# Substitutions in a minibinder against a VapC family toxin

A cysteine at the end of a helix, with lysines and an arginine close by, marks this site on the type II toxin-antitoxin system VapC family toxin from an Ignavibacteria bacterium. The binder is a helical miniprotein of 88 residues. Nothing here is measured: structures and binding effects alike are computational predictions.

Target sequence: MQNILLDTHALLWFDQEPERFSPRVKKALCRKSATIFVSPVSLYELQRKLEIGKLPQAARLLENIDRRMVDYDFRFLPITARHAIVAARLDWDHRDPFDRLLVAQATEENCTIVSADQRFSQAGIHVMW

Starting binder sequence: MSEEEKKREEIKKQMKEIGKLFKKYLEKNPDKYSEEEKERLKKAIELLLSAKDVEFIGIKLRAELYEIVEGIEGLDEDLFLDVIFYRN

In silico complex, binder last:
């Protein structure tokens, strides 16, 4: 069983331009054994950017998020108290609290992160793009 | 016709051809799958054959087709992935 966690940008790409993923990512997302997760952190980030006038293209995803999760067969990966504590303690010099929460979730739930951001691999988790 | 429209029409053509290959495979292998599995495969094949909308099919339907893609003669795996991930 393979757990995959989409970062915020990857979720938006999947919703709007999925053909642009690498063959490696496309194969991973199609495997029957894969479970594909989305973090509430990414929804918070998208909604906040929409509120301040950035990323207007996120509006349709957010308005229909529950339906999109069903259609895509994605599951939300809840943020737990343990994830919060692990995120704060990460030996990683990247200070973005939302990225630290994603790393904590991926570490504790044994996920590979789909992200173009190379800094995730420096946090000791598997990253693909 | 624009380059974008030419690409969309080529993808629709490829969807139909891929759908025919999966349909032929399923007809040749009637005992490999449960009736429930056959029904899910038929729905995914119908979406490919229709080629009306290149809407993203559910990941489970894509996974069902991907599971058997290696058994289909004449179907390039990367072409299959490009086609089913295409949106416009």
């Amino acid at each position: 069983m393979q757990n995959i966690l989409l970062d915020t940008h990857a979720l938006l790409w999947f919703d709007q331009e999925p053909e642009r993923f690498s063959p490696r990512v496309k194969k991973a997302l199609c495997r029957k054994s894969a479970t594909i997760f989305v973090s509430p952190v990414s929804l918070y980030e998208l909604q906040r950017k929409l509120e301040i006038g950035k990323l207007p293209q996120a509006a349709r995803l957010l308005e229909n998020i529950d339906r999109r999760m069903v259609d895509y067969d994605f599951r939300f990966l809840p943020i737990t108290a343990r994830h919060a504590i692990v995120a704060a303690r990460l030996d990683w010099d990247h200070r973005d609290p939302f990225d630290r929460l994603l790393v904590a979730q991926a570490t504790e739930e044994n996920c590979t992160i789909v992200s173009a951001d190379q800094r995730f691999s420096q946090a000791g988790i598997h990253v693909m793009w | 016709m624009s380059e974008e429209e030419k690409k969309r029409e080529e993808i629709k053509k490829q969807m139909k051809e891929i759908g025919k290959l999966f349909k032929k495979y399923l007809e040749k292998n009637p005992d490999k799958y449960s009736e429930e599995e056959k029904e899910r495969l038929k729905k995914a094949i119908e979406l490919l054959l229709s080629a009306k909308d290149v809407e993203f099919i559910g990941i489970k339907l894509r996974a069902e087709l991907y599971e058997i893609v290696e058994g289909i003669e004449g179907l390039d795996e990367d072409l299959f992935l490009d086609v089913i991930f295409y949106r416009n």

In the starting model, the binder's helix 3 lies against target Cys30, Lys32 and Tyr72, while helix 4 meets target Pro18, Lys26 and Lys27. Each mutant is made from, and compared with, the working design, meaning the best binder up to that point.

## A63E

A63E, in helix 3, is predicted to impair binding severely. Binder Ala63 rests against target Lys32, and with glutamate there the binder cannot be placed reliably. An acid beside a lysine looks attractive, but this spot probably lacks room for the longer side chain.

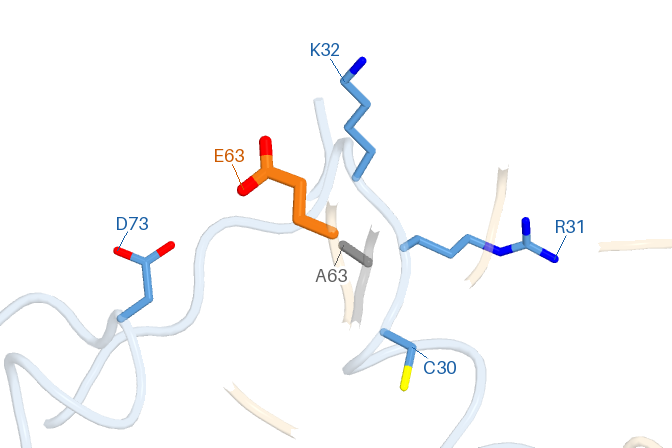
A63E near target Cys30, Arg31, Lys32 and Asp73, with the old side chain gray, the new one orange and target residues blue. Throughout, dashed lines are the polar contacts of just the one model drawn; the discussion ignores those that don't recur across predictions.

## E64R+D78S

Predicted affinity falls with E64R+D78S. Binder Glu64 in helix 3 only grazes target Lys32, as Asp78 in helix 4 does target Lys27, and neither replacement holds a contact. Removing acids and adding an arginine may weaken attraction to this basic surface, though either substitution could be responsible.

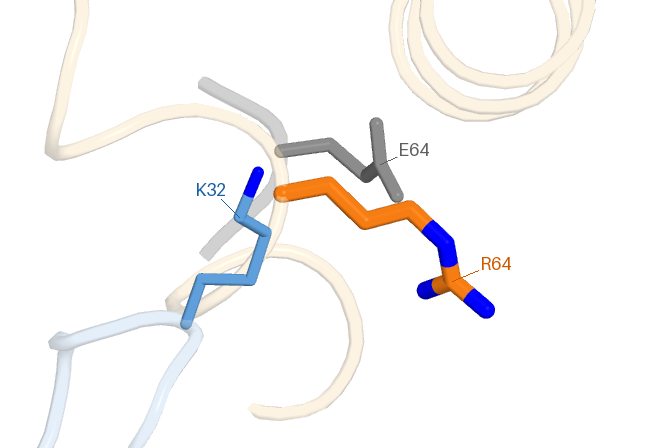
E64R with target Lys32.

## D78V+F85L

The helix 4 pair D78V+F85L is predicted to be highly damaging. Binder Phe85 normally nestles among target Pro18, Lys26, Leu29 and Cys30, whereas Asp78 merely brushes target Lys27. The mutant has no dependable docked position. Leucine may fill the patch less well than a broad ring, but its effect is not separated from the valine's.

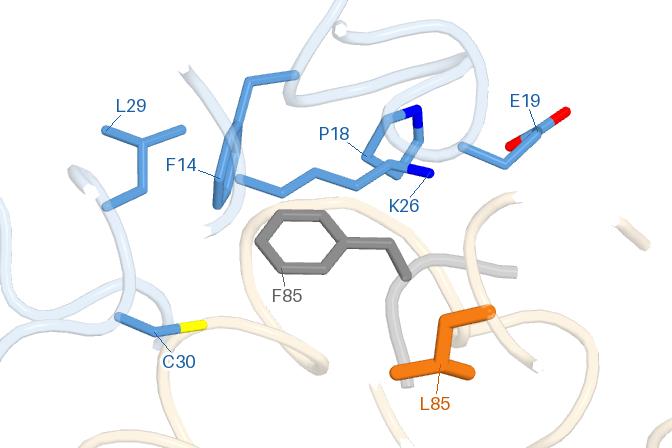
F85L laid onto the earlier design's pose, with target Phe14, Pro18, Glu19, Lys26, Leu29 and Cys30.

## R87H

With R87H, in the binder's C-terminal loop, predicted affinity is lower. Histidine keeps the arginine's contact with target Pro18 and removes a close approach to the like-charged target Arg68. Binder Glu77 also comes to rest on target Lys27. These seemingly harmless changes do not explain the result.

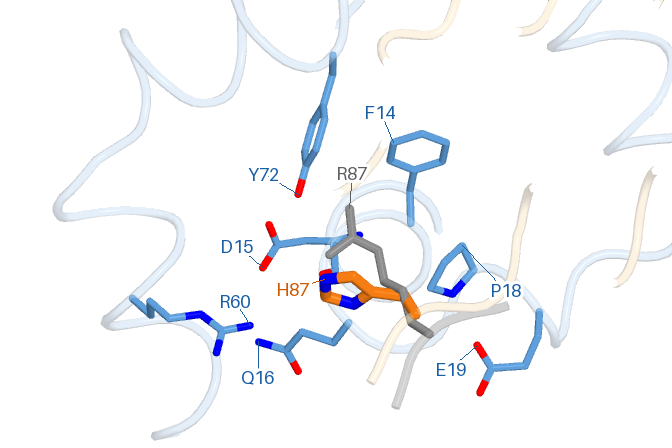
R87H among target residues including Phe14, Gln16 and Pro18.

## E64A+F85I

E64A+F85I is predicted to diminish binding greatly. The binder gives up an acid near target Lys32 and the ring that covers target Leu29 and Cys30, and no convincing complex emerges. Isoleucine is hydrophobic, but it branches near the backbone and has less reach. Suspicion again falls on losing Phe85, again with a second substitution present.

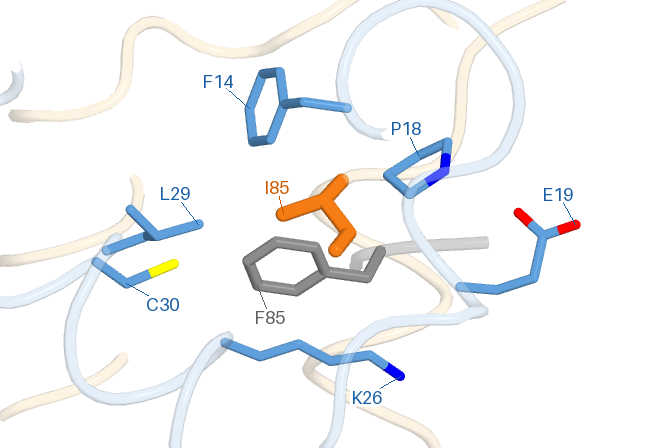
F85I with target Phe14, Pro18, Glu19, Lys26, Leu29 and Cys30.

## I18F+K52E

I18F+K52E is predicted to be advantageous and becomes the working design. Binder position 18 is in helix 1 and position 52 is in a loop. Neither touches the target consistently before or after, so contacts offer no explanation. Altered packing within the binder or a more negative overall charge might contribute.

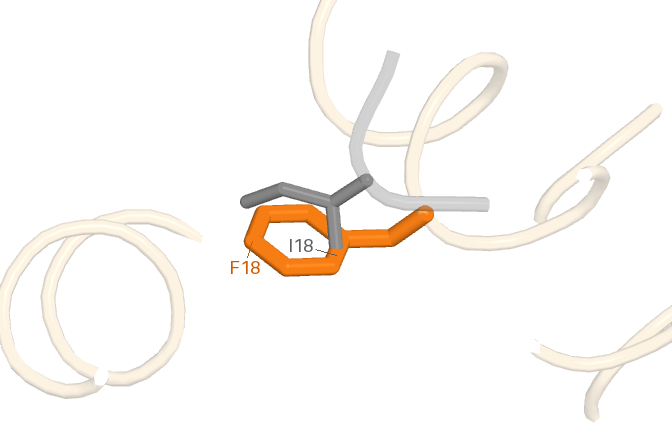
I18F, with no target residue near enough to draw.

## D82Y

Predicted affinity falls sharply with D82Y in helix 4. Binder Asp82 forms a salt bridge with target Lys26, while the tyrosine leans on target Glu19 instead. Since this substitution comes alone, it is good evidence that the charge pair is worth more here than the new packing.

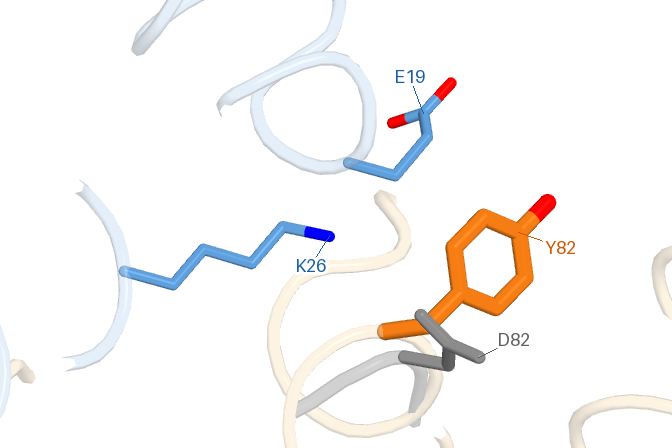
D82Y with target Glu19 and Lys26.

## E55K

E55K, in the loop before helix 3, is predicted to improve binding and is carried forward. Binder Glu55 has no lasting contact, and the new lysine sits near target Arg68, which would ordinarily repel it.

The benefit may come from shifts nearby. Binder Ile59 moves its packing from target Tyr72 to Leu29 and Ile36, and gains a backbone-to-backbone hydrogen bond with Tyr72. That closer hydrophobic fit may outweigh binder Arg62 losing its hydrogen bonds to the backbone of target Leu29 and Tyr72.

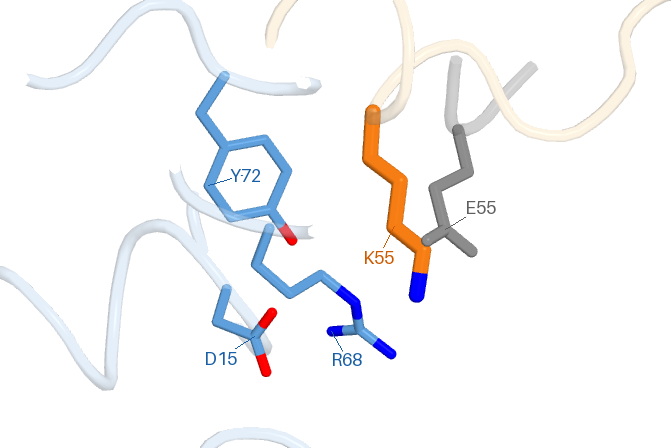
E55K with target Asp15, Arg68 and Tyr72.

## Y66E

The helix 3 substitution Y66E is predicted to be very damaging. Binder Tyr66 lies across target Lys27 and Cys30, whereas glutamate turns to target Lys32, touching it and hydrogen bonding to its backbone. Binder Ile59 and Lys60 also lose backbone hydrogen bonds to the target's Tyr72–Asp73 segment. New contacts appear elsewhere, but the ring seems to help keep the whole helix seated.

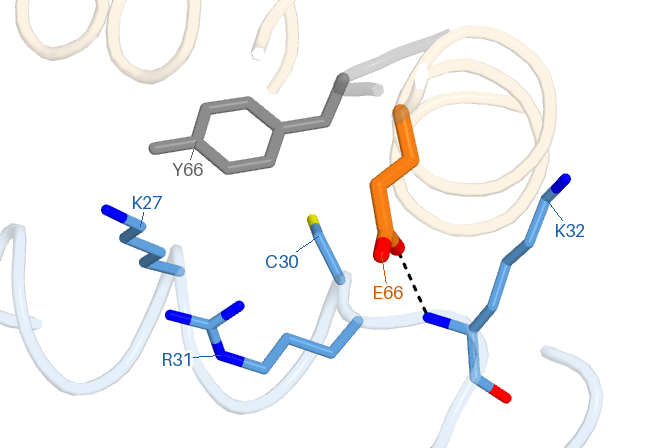
Y66E with target Lys27, Cys30, Arg31 and Lys32.

## I59Y+E64F

Predicted affinity is lower for I59Y+E64F, both in helix 3. Binder Ile59 fits against target Phe14, Leu29, Ile36 and Phe74, with backbone hydrogen bonds to target Tyr72 and Asp73. Tyrosine manages only to rest on Tyr72. Meanwhile binder Glu64, by now in a salt bridge with target Lys32, gives way to a ring that simply touches the lysine. Crowding, the lost charge pair or both could be the cause.

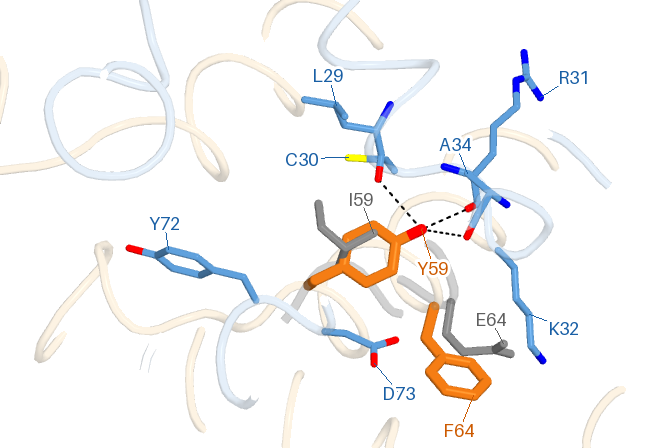
I59Y+E64F among target residues including Leu29, Lys32, Tyr72 and Asp73.

## Y66Q+F85D

Y66Q+F85D is predicted to impair binding drastically. Both binder rings that touch target Cys30 become polar side chains, and the model finds no trustworthy binding arrangement. Burying aspartate among target Phe14, Phe21 and Leu29 would probably be costly, although the share of each substitution is unknown.

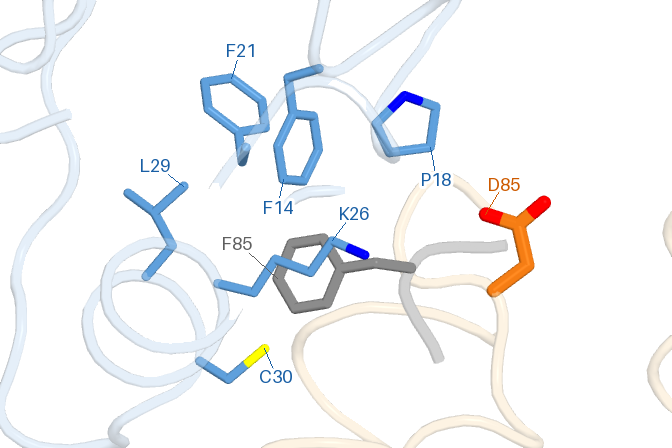
F85D with target Phe14, Pro18, Phe21, Lys26, Leu29 and Cys30.

## I59A

Predicted affinity rises with I59A, which joins the working design. Alanine sheds the isoleucine's hydrophobic contacts but keeps the backbone hydrogen bonds to target Tyr72 and Asp73. Binder Lys55 now lies against target Tyr72, and binder Arg62 and Arg87 hydrogen bond to the backbone of target Leu29 and Phe14, respectively.

Some contacts go, including binder Tyr66 with target Lys27 and the backbone bond from binder Phe85 to target Glu19. One reading is that a smaller side chain lets helix 3 settle in a way that suits its neighbors.

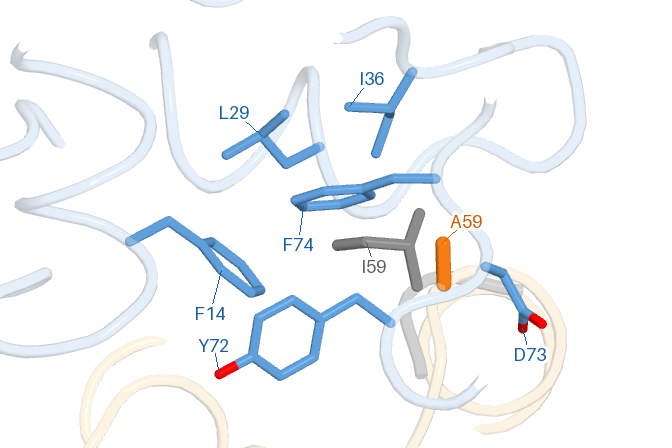
I59A with target Phe14, Leu29, Ile36, Tyr72, Asp73 and Phe74.

## E67W

E67W, in helix 3, is predicted to diminish binding markedly. Binder Glu67 both touches target Lys32 and pairs with its charge, and tryptophan can do only the former. Binder Lys55, Phe56 and Ala59 also lose contacts with target Tyr72, Asp71 and Asp73, respectively, suggesting that the disturbance spreads along the interface.

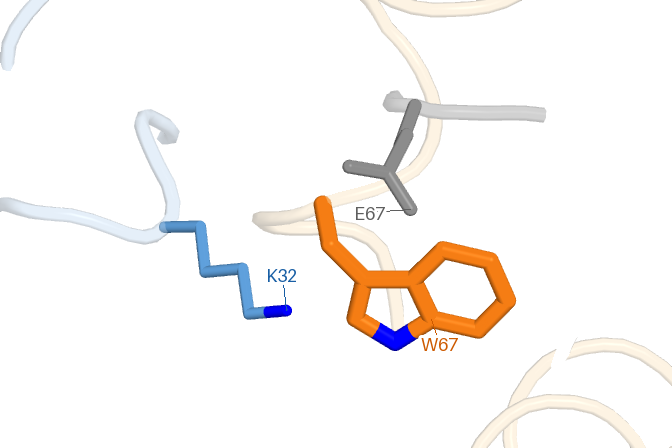
E67W with target Lys32.

## E4K+L75T

E4K+L75T is predicted to be tolerated, without a clear gain, and is not kept. Binder position 4 in helix 1 and position 75 in a loop have no persistent target contact in either form. Binder Tyr66 regains its contact with target Lys27, to no evident benefit.

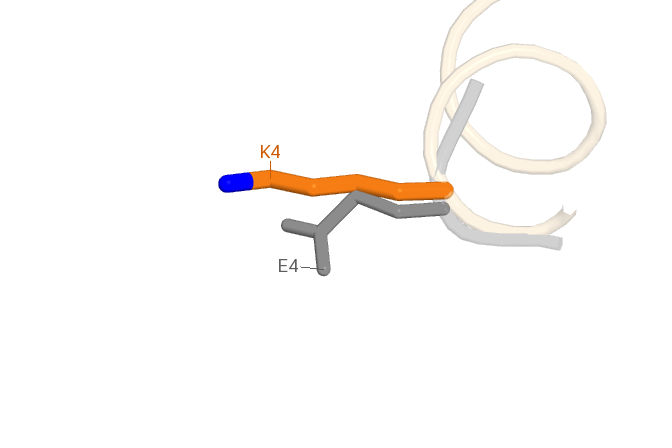
E4K, with no target residue close enough to show.

## S50K

Predicted affinity is essentially unchanged by S50K in helix 2, so the working design stands. Neither serine nor lysine engages the target steadily, which probably explains the indifference. A new contact between binder Phe56 and target Tyr72 makes little apparent difference.

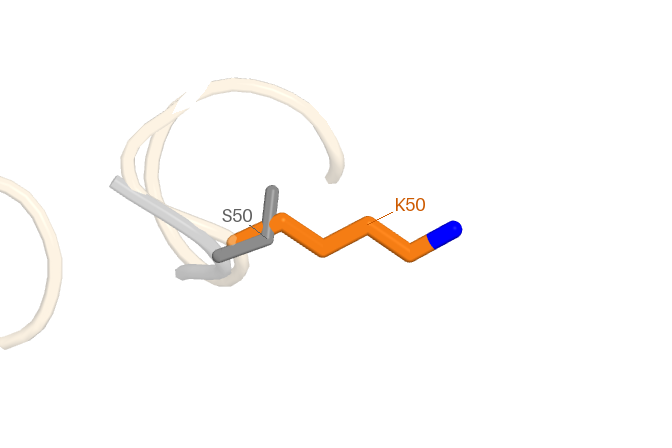
S50K, with no target residue within drawing range.

## E70K+L79A

E70K+L79A is predicted to be roughly neutral and is left behind. Binder position 79 in helix 4 has no regular target partner either way. In helix 3, the salt bridge from Glu70 to target Arg31 disappears, as does that from Glu67 to target Lys32. Some salt bridges thus seem dispensable, which hints that the E67W penalty owes something to bulk.

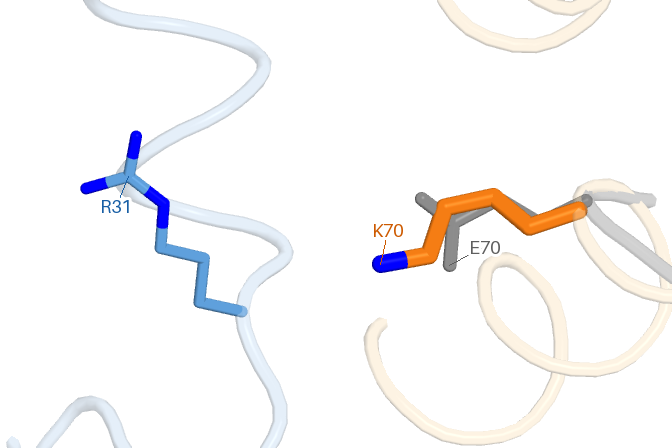
E70K with target Arg31.

## The design with I18F+K52E+E55K+I59A

The best design overall carries I18F+K52E+E55K+I59A. Its predicted affinity is much higher than that of the starting binder, and its interface is modelled with confidence.

Final binder sequence: MSEEEKKREEIKKQMKEFGKLFKKYLEKNPDKYSEEEKERLKKAIELLLSAEDVKFIGAKLRAELYEIVEGIEGLDEDLFLDVIFYRN

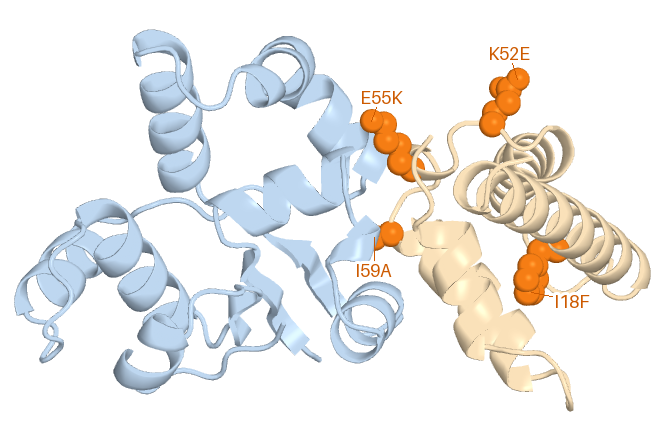
The whole final complex, with the target pale blue, the binder pale orange and side chains that differ from the start as orange spheres.

## What this target wants from a binder

The predictions favor aromatic side chains around target Cys30. Binder Tyr66 rests on the cysteine, and Phe85 spans it along with target Phe14, Pro18, Lys26 and Leu29. The case for Tyr66 comes from a lone substitution, while that for Phe85 rests on paired ones, all predicted to be very damaging.

They also favor acids facing the target's lysines, most clearly binder Asp82 for Lys26, with Glu64 and Glu67 beside Lys32. Binder Glu70 appears less important. Alanine is preferred at binder positions 59 and 63, with the backbone at 59 bonding to target Tyr72 and Asp73. Lysine is preferred at binder position 55, where it finally forms a salt bridge with target Asp15. Binder Phe18 and Glu52 are favored as a pair, for reasons the contacts leave open.

The changes to avoid, according to the predictions, are replacing the rings at 66 and 85, giving up Asp82 or Arg87, and putting larger side chains at 59, 63 or 67, where helix 3 meets the target.